# Fitting a Minibinder to Human TSR1

The surface in question lies on the Bms1-type G domain of human TSR1, a pre-rRNA-processing protein. It is mostly helical, with an aromatic and aliphatic patch beside a group of basic side chains.

Target sequence: PPHQVLVVPLHSRISLPEAMQLLQDRDTGTVHLNELGNTQNFMLLCPRLKHRWFFTSARPGDLHVVLDMAKVADTILFLLDPLEGWDSTGDYCLSCLFAQGLPTYTLAVQGISGLPLKKQIDTRKKLSKAVEKRFPHDKLLLLDTQQEAGMLLRQLANQKQQ

The binder has 65 residues in two helices and begins as: SIEEVLDEIEEVEKKVALFKFVKRELEAARGSRARFMKRVALQVLQTIIIDAKELERLIEEELRR

In silico complex, binder last:
């Protein structure tokens, strides 16, 4: 069965369509099952790694949907805003997910590459501190480029293999 | 700055309001829903503590000025 990944954007500024497009747009050797590219649900197949991901998404405002989908997901991919991390709706969603029992998760930041380089360093440092206080595992990945999306997909695959 | 202090207290106020809502839901709940809402309440309280510690830091900073 495919590795089921639920994508949850924790801030209203996050572009879920951009993130989903990056994950399925690729020179990674993956094949889409939803060829038209417009869906929020898609499967990626990497024939060389013999690995499949099924990506779904839900917004924190649809709390019942997020909680139900989290029960069947193998991993949740949280998308964070570089400046604020998560907003109030995202924060409440996290509280509910922690209360329900959170599966394996991965954290990715969208939008940091668009900042001046000096500001990127300061911003990432501040965000890392906030993440460390809120999450038990605090590794942050980036999701602004195809290269970063490829690295994220590999991280997700490694979580399943271990 | 005093603006940072005011911004942080606003965030704390939002979370206290959320806790009051969760508390009402917990008081009305039975069985497994009550157990779930209790854990949600604890998670919300934890976020309030985190914000309160940041508020304390900001206040100390302003008092030194």
């Amino acid at each position: 069965p495919p590795h089921q990944v639920l994508v949850v954007p924790l801030h209203s500024r996050i572009s879920l369509p951009e993130a989903m497009q990056l994950l399925q747009d690729r020179d990674t050797g993956t094949v889409h099952l939803n060829e038209l590219g417009n869906t929020q649900n898609f499967m990626l197949l990497c024939p060389r790694l013999k690995h499949r991901w099924f990506f779904t998404s839900a917004r924190p405002g649809d709390l019942h949907v997020v909680l139900d989908m989290a029960k069947v997901a193998d991993t949740i991919l949280f998308l964070l805003d570089p400046l604020e991390g998560w907003d109030s709706t995202g924060d409440y969603c996290l509280s509910c997910l922690f209360a329900q029992g959170l599966p394996t998760y991965t954290l990715a930041v969208q939008g940091i590459s668009g900042l001046p380089l000096k500001k990127q360093i300061d911003t990432r440092k501040k965000l890392s501190k906030a993440v460390e206080k809120r999450f038990p595992h605090d590794k942050l990945l980036l999701l602004d480029t195809q290269q970063e999306a490829g690295m994220l997909l590999r991280q997700l695959a490694n979580q399943k293999q271990q | 700055s005093i603006e940072e202090v005011l911004d942080e207290i606003e965030e704390v106020e939002k979370k206290v309001a959320l806790f009051k809502f969760v508390k009402r839901e917990l008081e009305a709940a039975r069985g497994s829903r009550a157990r779930f809402m209790k854990r949600v309440a604890l998670q919300v309280l934890q976020t309030i503590i985190i914000d309160a510690k940041e508020l304390e830091r900001l206040i100390e900073e302003e008092l030194r000025r």

Every structure and outcome here is computed, and none has been tested in the laboratory. Each round mutates the template, the best design so far.

## The first helix near its start

The starting design has no reliable placement on the target, so its contacts are unknown. What happens if we change binder Val5 to Ile and Asp7 to Glu?

Result: The ranking holds, and the template stays. Both mutations preserve side-chain character, and the placement remains uncertain.

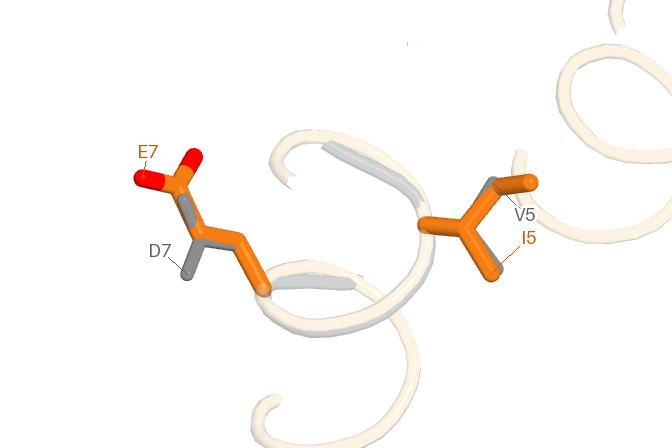
Val5 to Ile and Asp7 to Glu, with the old binder overlaid on the new pose, show old side chains in gray and new in orange, while target residues, blue elsewhere, are too distant to draw. These views use one predicted model apiece and draw its polar contacts as dashes; the text goes by what most predictions agree on, which may be fewer bonds.

## The middle of the second helix

What about binder Gln43 to Leu and Val44 to Ser, neither with a known partner?

Result: The pair underperforms in silico and is dropped. There is still no dependable pose to explain why.

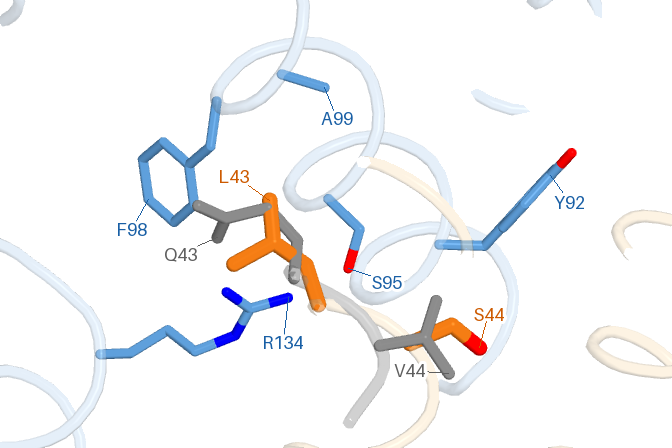
Gln43 to Leu and Val44 to Ser, near target Tyr92, Ser95, Phe98, Ala99 and Arg134.

Suppose the same unplaced template takes Gln43 to Asn and Thr47 to Asn?

Result: A predicted gain, and both mutations enter the template. The binder now has a defined position, with Asn43 hydrogen bonding to target Ser95 and Asn47 resting against target Arg134. The short amide at 43 may suit the serine hydroxyl, though this round cannot divide the credit.

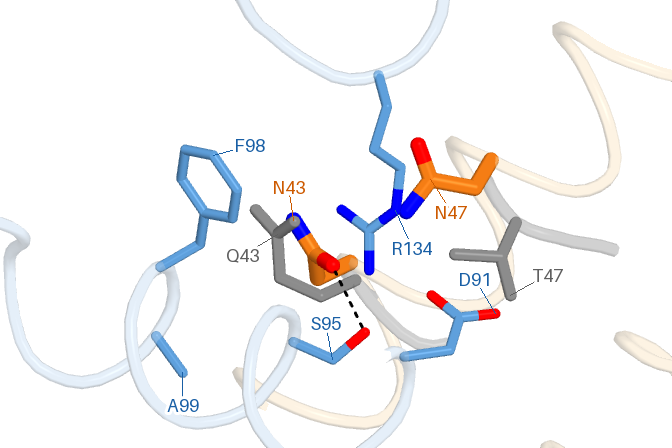
Gln43 to Asn and Thr47 to Asn, with target residues including Ser95 and Arg134.

How does the binder respond to Asn43 to Asp and Asn47 to Thr, at those contacts with target Ser95 and Arg134?

Result: Computed binding goes down, and the template is unchanged. The pose becomes unreliable. One possible reason is that aspartate adds a charge and cannot donate a hydrogen bond as asparagine can.

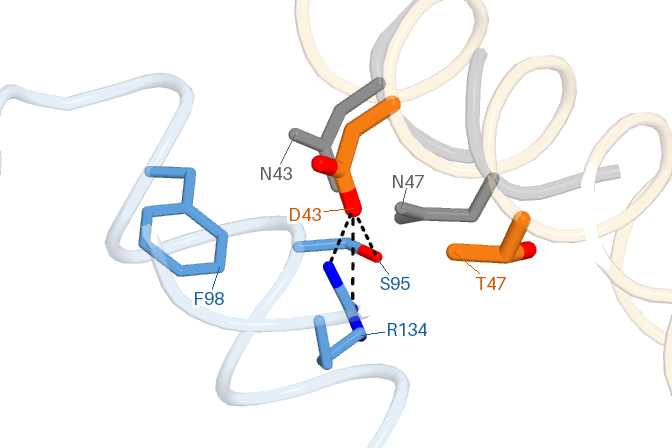
Asn43 to Asp and Asn47 to Thr, beside target Ser95, Phe98 and Arg134.

## Around target Tyr92 and Arg134

Binder Phe21 lies against target Tyr92, and Asn47 against target Arg134. What follows from Phe21 to Lys with Asn47 to Val?

Result: A large predicted loss, so neither is kept. The binder has no trustworthy position. Losing either the aromatic ring or the polar amide could be responsible.

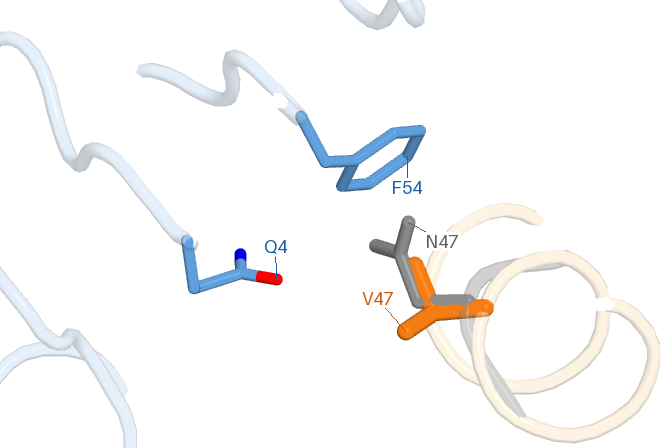
Asn47 to Val, with the old binder overlaid on the new pose, near target Gln4 and Phe54.

And if Phe21 to Lys, at that Tyr92 contact, comes with Ala29 to Ser, a binder loop position with no lasting partner?

Result: This design ranks far higher and becomes the template. Lys21 still leans on Tyr92, and Ser29 makes no persistent contact. Lysine can favor an aromatic face, but the contacts do not explain so large a gain. The comparison does cast suspicion on Val47 in the previous round.

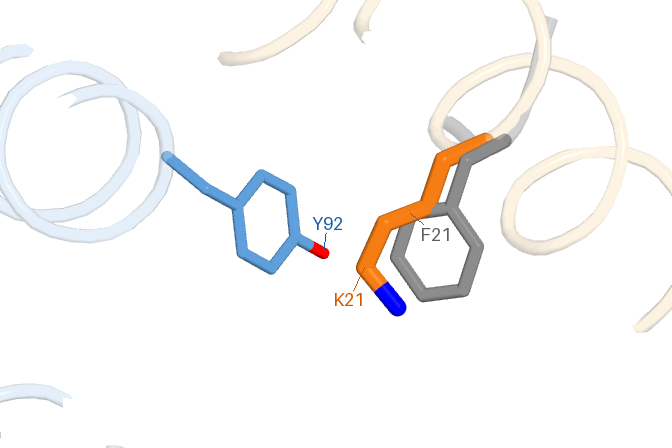
Phe21 to Lys, beside target Tyr92.

## The basic patch

Binder Asp51 forms a salt bridge with target Lys133, while Asp7 has no regular partner. What do Asp7 to Glu and Asp51 to Tyr do?

Result: Computed binding is about level, and the template stands. Glu7 pairs with target Lys126, Tyr51 lies along Lys133, and binder Lys15 comes near the similarly positive target Arg134. These changes may offset one another.

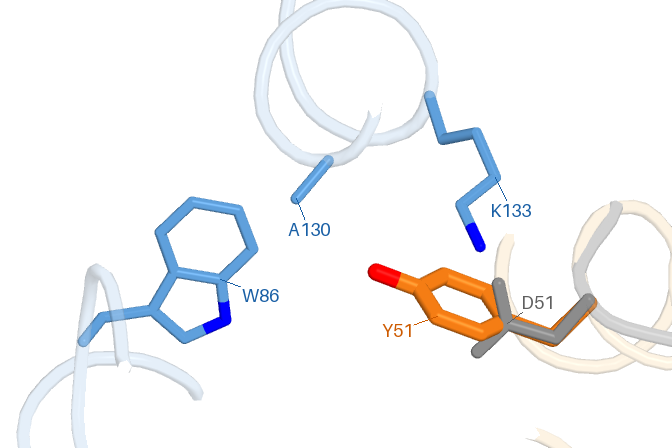
Asp51 to Tyr, among target Trp86, Ala130 and Lys133.

What if Asp51 to Tyr, at the Lys133 salt bridge, comes with Asn47 to Thr, at the Arg134 contact?

Result: The design outperforms the template in silico and replaces it. Thr47 keeps the Arg134 contact, and binder Tyr51 and Glu54 both meet Lys133. Binder Lys15 again approaches Arg134, and binder Arg39 loses its packing against target Ala99. Comparison with the previous round suggests that threonine helps here, perhaps because it is compact like valine yet polar. Its return also points to position 43 as the likelier cause of the earlier gain and loss of a defined pose.

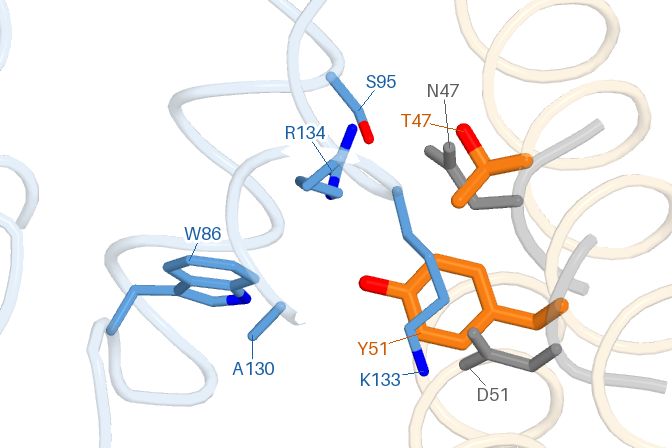
Asp51 to Tyr and Asn47 to Thr, with target Trp86, Ser95, Ala130, Lys133 and Arg134.

## The rim near target Lys126

Binder Asp7 now grazes target Lys126, and Lys38 has no stable contact. Where do Asp7 to Glu and Lys38 to Ala leave us?

Result: At much the same rank, with the same template. Glu7 also only brushes Lys126, and Ala38 stays clear of the target. Binder Met37 gains contact with target Tyr92 while binder Arg39 loses its hydrogen bond to the target Ala99 backbone, possibly an even trade.

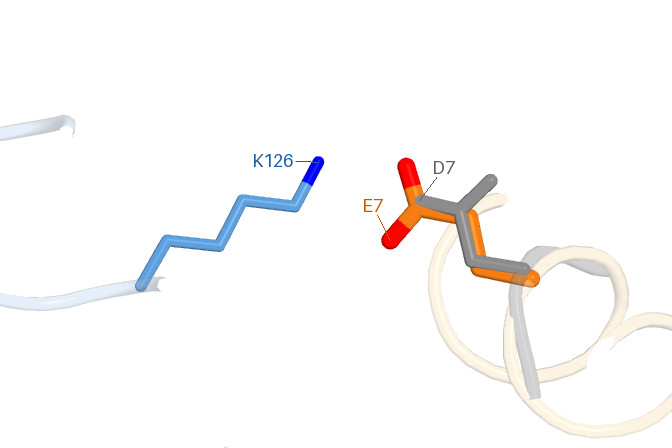
Asp7 to Glu, near target Lys126.

Neither Leu6 nor Glu10 of the binder consistently reaches the target. What comes of Leu6 to Glu and Glu10 to Arg?

Result: No appreciable predicted change, and neither is retained. The new side chains also miss the target, which probably explains the tolerance. The hydrogen bond from binder Asn43 to target Ser95 disappears without evident cost.

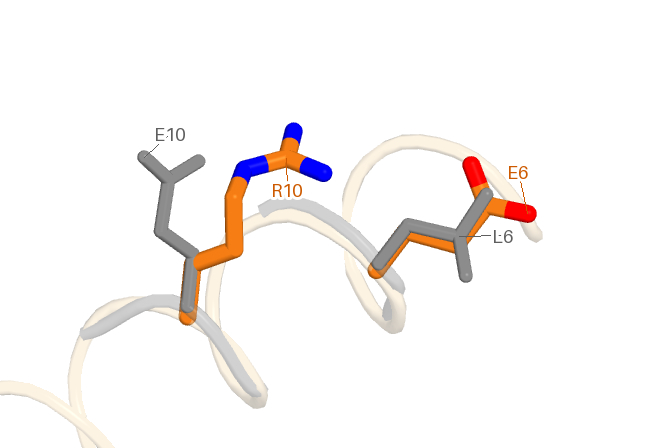
Leu6 to Glu and Glu10 to Arg, with no target residue near enough to show.

How about combining Asp7 to Glu, on the fringe of target Lys126, with Glu10 to Arg, away from the interface?

Result: Another tie in silico, leaving the template alone. Glu7 makes a salt bridge with Lys126, and Arg10 finds no partner. An ion pair at the rim may be worth little because water competes for both charges.

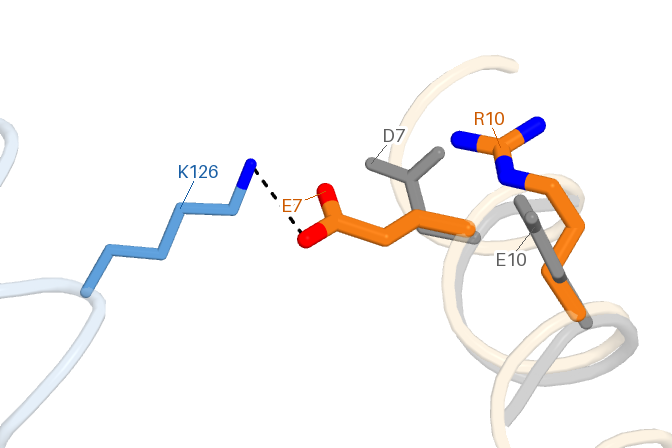
Asp7 to Glu and Glu10 to Arg, with target Lys126.

## From target Asp91 to Ala99, and across to Lys133

Binder Lys21 touches target Tyr92, and Arg39 hydrogen bonds to the target Ala99 backbone. What is the effect of Lys21 to Phe and Arg39 to Tyr?

Result: The ranking hardly moves, and both are set aside. Phe21 sits against Tyr92, while Tyr39 only skims Ala99. Unless the mutations cancel, either residue serves at 21, so we should hesitate to credit lysine alone for the earlier large gain.

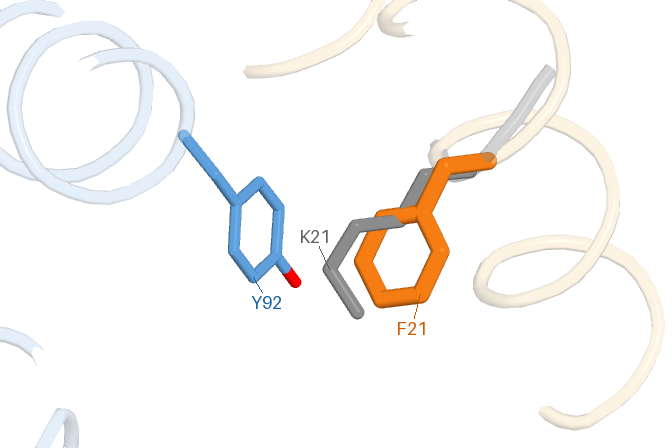
Lys21 to Phe, next to target Tyr92.

Binder Leu18 rests on target Asp91 and Tyr92, and Tyr51 on target Lys133. What would you expect from Leu18 to Asn and Tyr51 to Gln?

Result: Computed binding stays roughly even, and the template remains. Asn18 keeps the Tyr92 contact and hydrogen bonds to the target Ser88 backbone, while Gln51 disengages. Binder Asn43 gains a hydrogen bond to target Arg134, binder Lys15 moves away from that arginine, and binder Arg39 settles against target Ala99. However, binder Glu8 loses its salt bridge to Lys133, and binder Phe36 leaves target Leu67. Gains and losses plausibly balance.

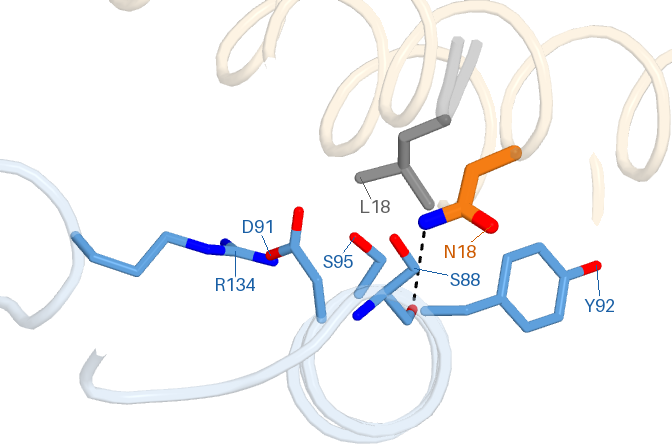
Leu18 to Asn, with target Ser88, Asp91, Tyr92, Ser95 and Arg134.

Binder Val40 contacts target Ser95, Cys96 and Ala99, while Tyr51 meets target Lys133. How do Val40 to Lys and Tyr51 to Asp fare?

Result: The design ranks far lower and is discarded. Its position is no longer well defined. Earlier templates held a pose with Asp51, so the likelier cause is a long, charged lysine in a snug, largely nonpolar site.

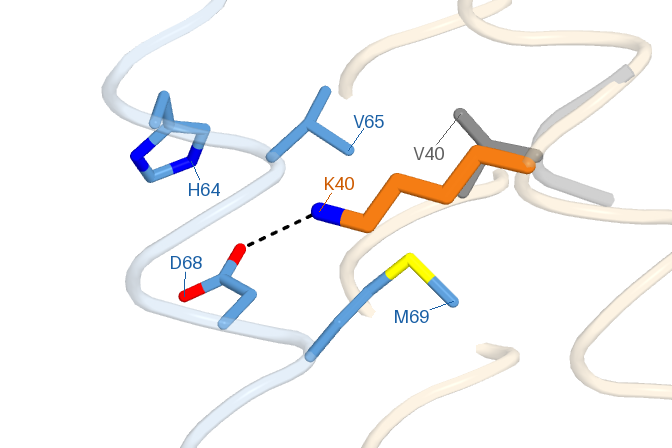
Val40 to Lys, with the old binder overlaid on the new pose, near target His64, Val65, Asp68 and Met69.

Binder Glu8 forms a salt bridge with target Lys133, and Lys14 has no fixed partner. What happens with Glu8 to Asp and Lys14 to Arg?

Result: Computed binding falls sharply, and the template is kept. The pose becomes uncertain even though both charges are preserved. Aspartate may be too short to reach Lys133, but that bridge vanishes without a net penalty in the Leu18 to Asn round, and Arg14 could contribute.

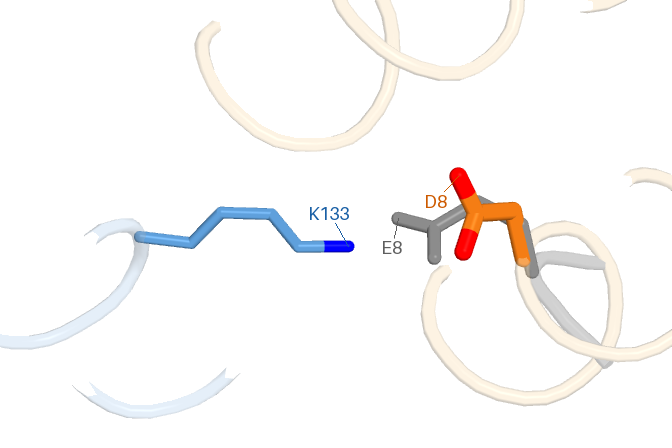
Glu8 to Asp, with target Lys133.

## The whole interface

The best design carries Phe21 to Lys, Ala29 to Ser, Gln43 to Asn and Asp51 to Tyr. It ranks far higher than the start and has a confidently predicted interface.

Final sequence: SIEEVLDEIEEVEKKVALFKKVKRELEASRGSRARFMKRVALNVLQTIIIYAKELERLIEEELRR

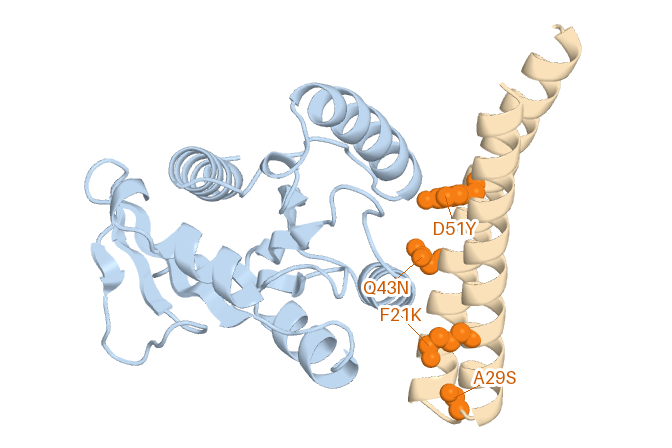
The final complex, with the target pale blue, the binder pale orange and side chains that differ from the start as orange spheres.

The predictions favor a nonpolar center, with binder Phe36 and Val40 covering target Cys96 and Ala99. Beside it they favor compact, neutral polar side chains: Asn43 at target Ser95 and Thr47 at target Arg134. Binder Leu18, Lys21 and Val22 offer hydrocarbon surface to target Tyr92, although 18 and 21 appear to accept alternatives. Binder Lys15 pairs with target Asp91, and target Lys133 receives a salt bridge from Glu8 and packing from Ile50, Tyr51 and Glu54.

Mutations tried at binder positions 6, 7, 10 and 38 make little predicted difference. The choices to avoid, each inferred from paired mutations, are lysine at 40, aspartate or leucine at 43, valine at 47, and aspartate at 8 together with arginine at 14.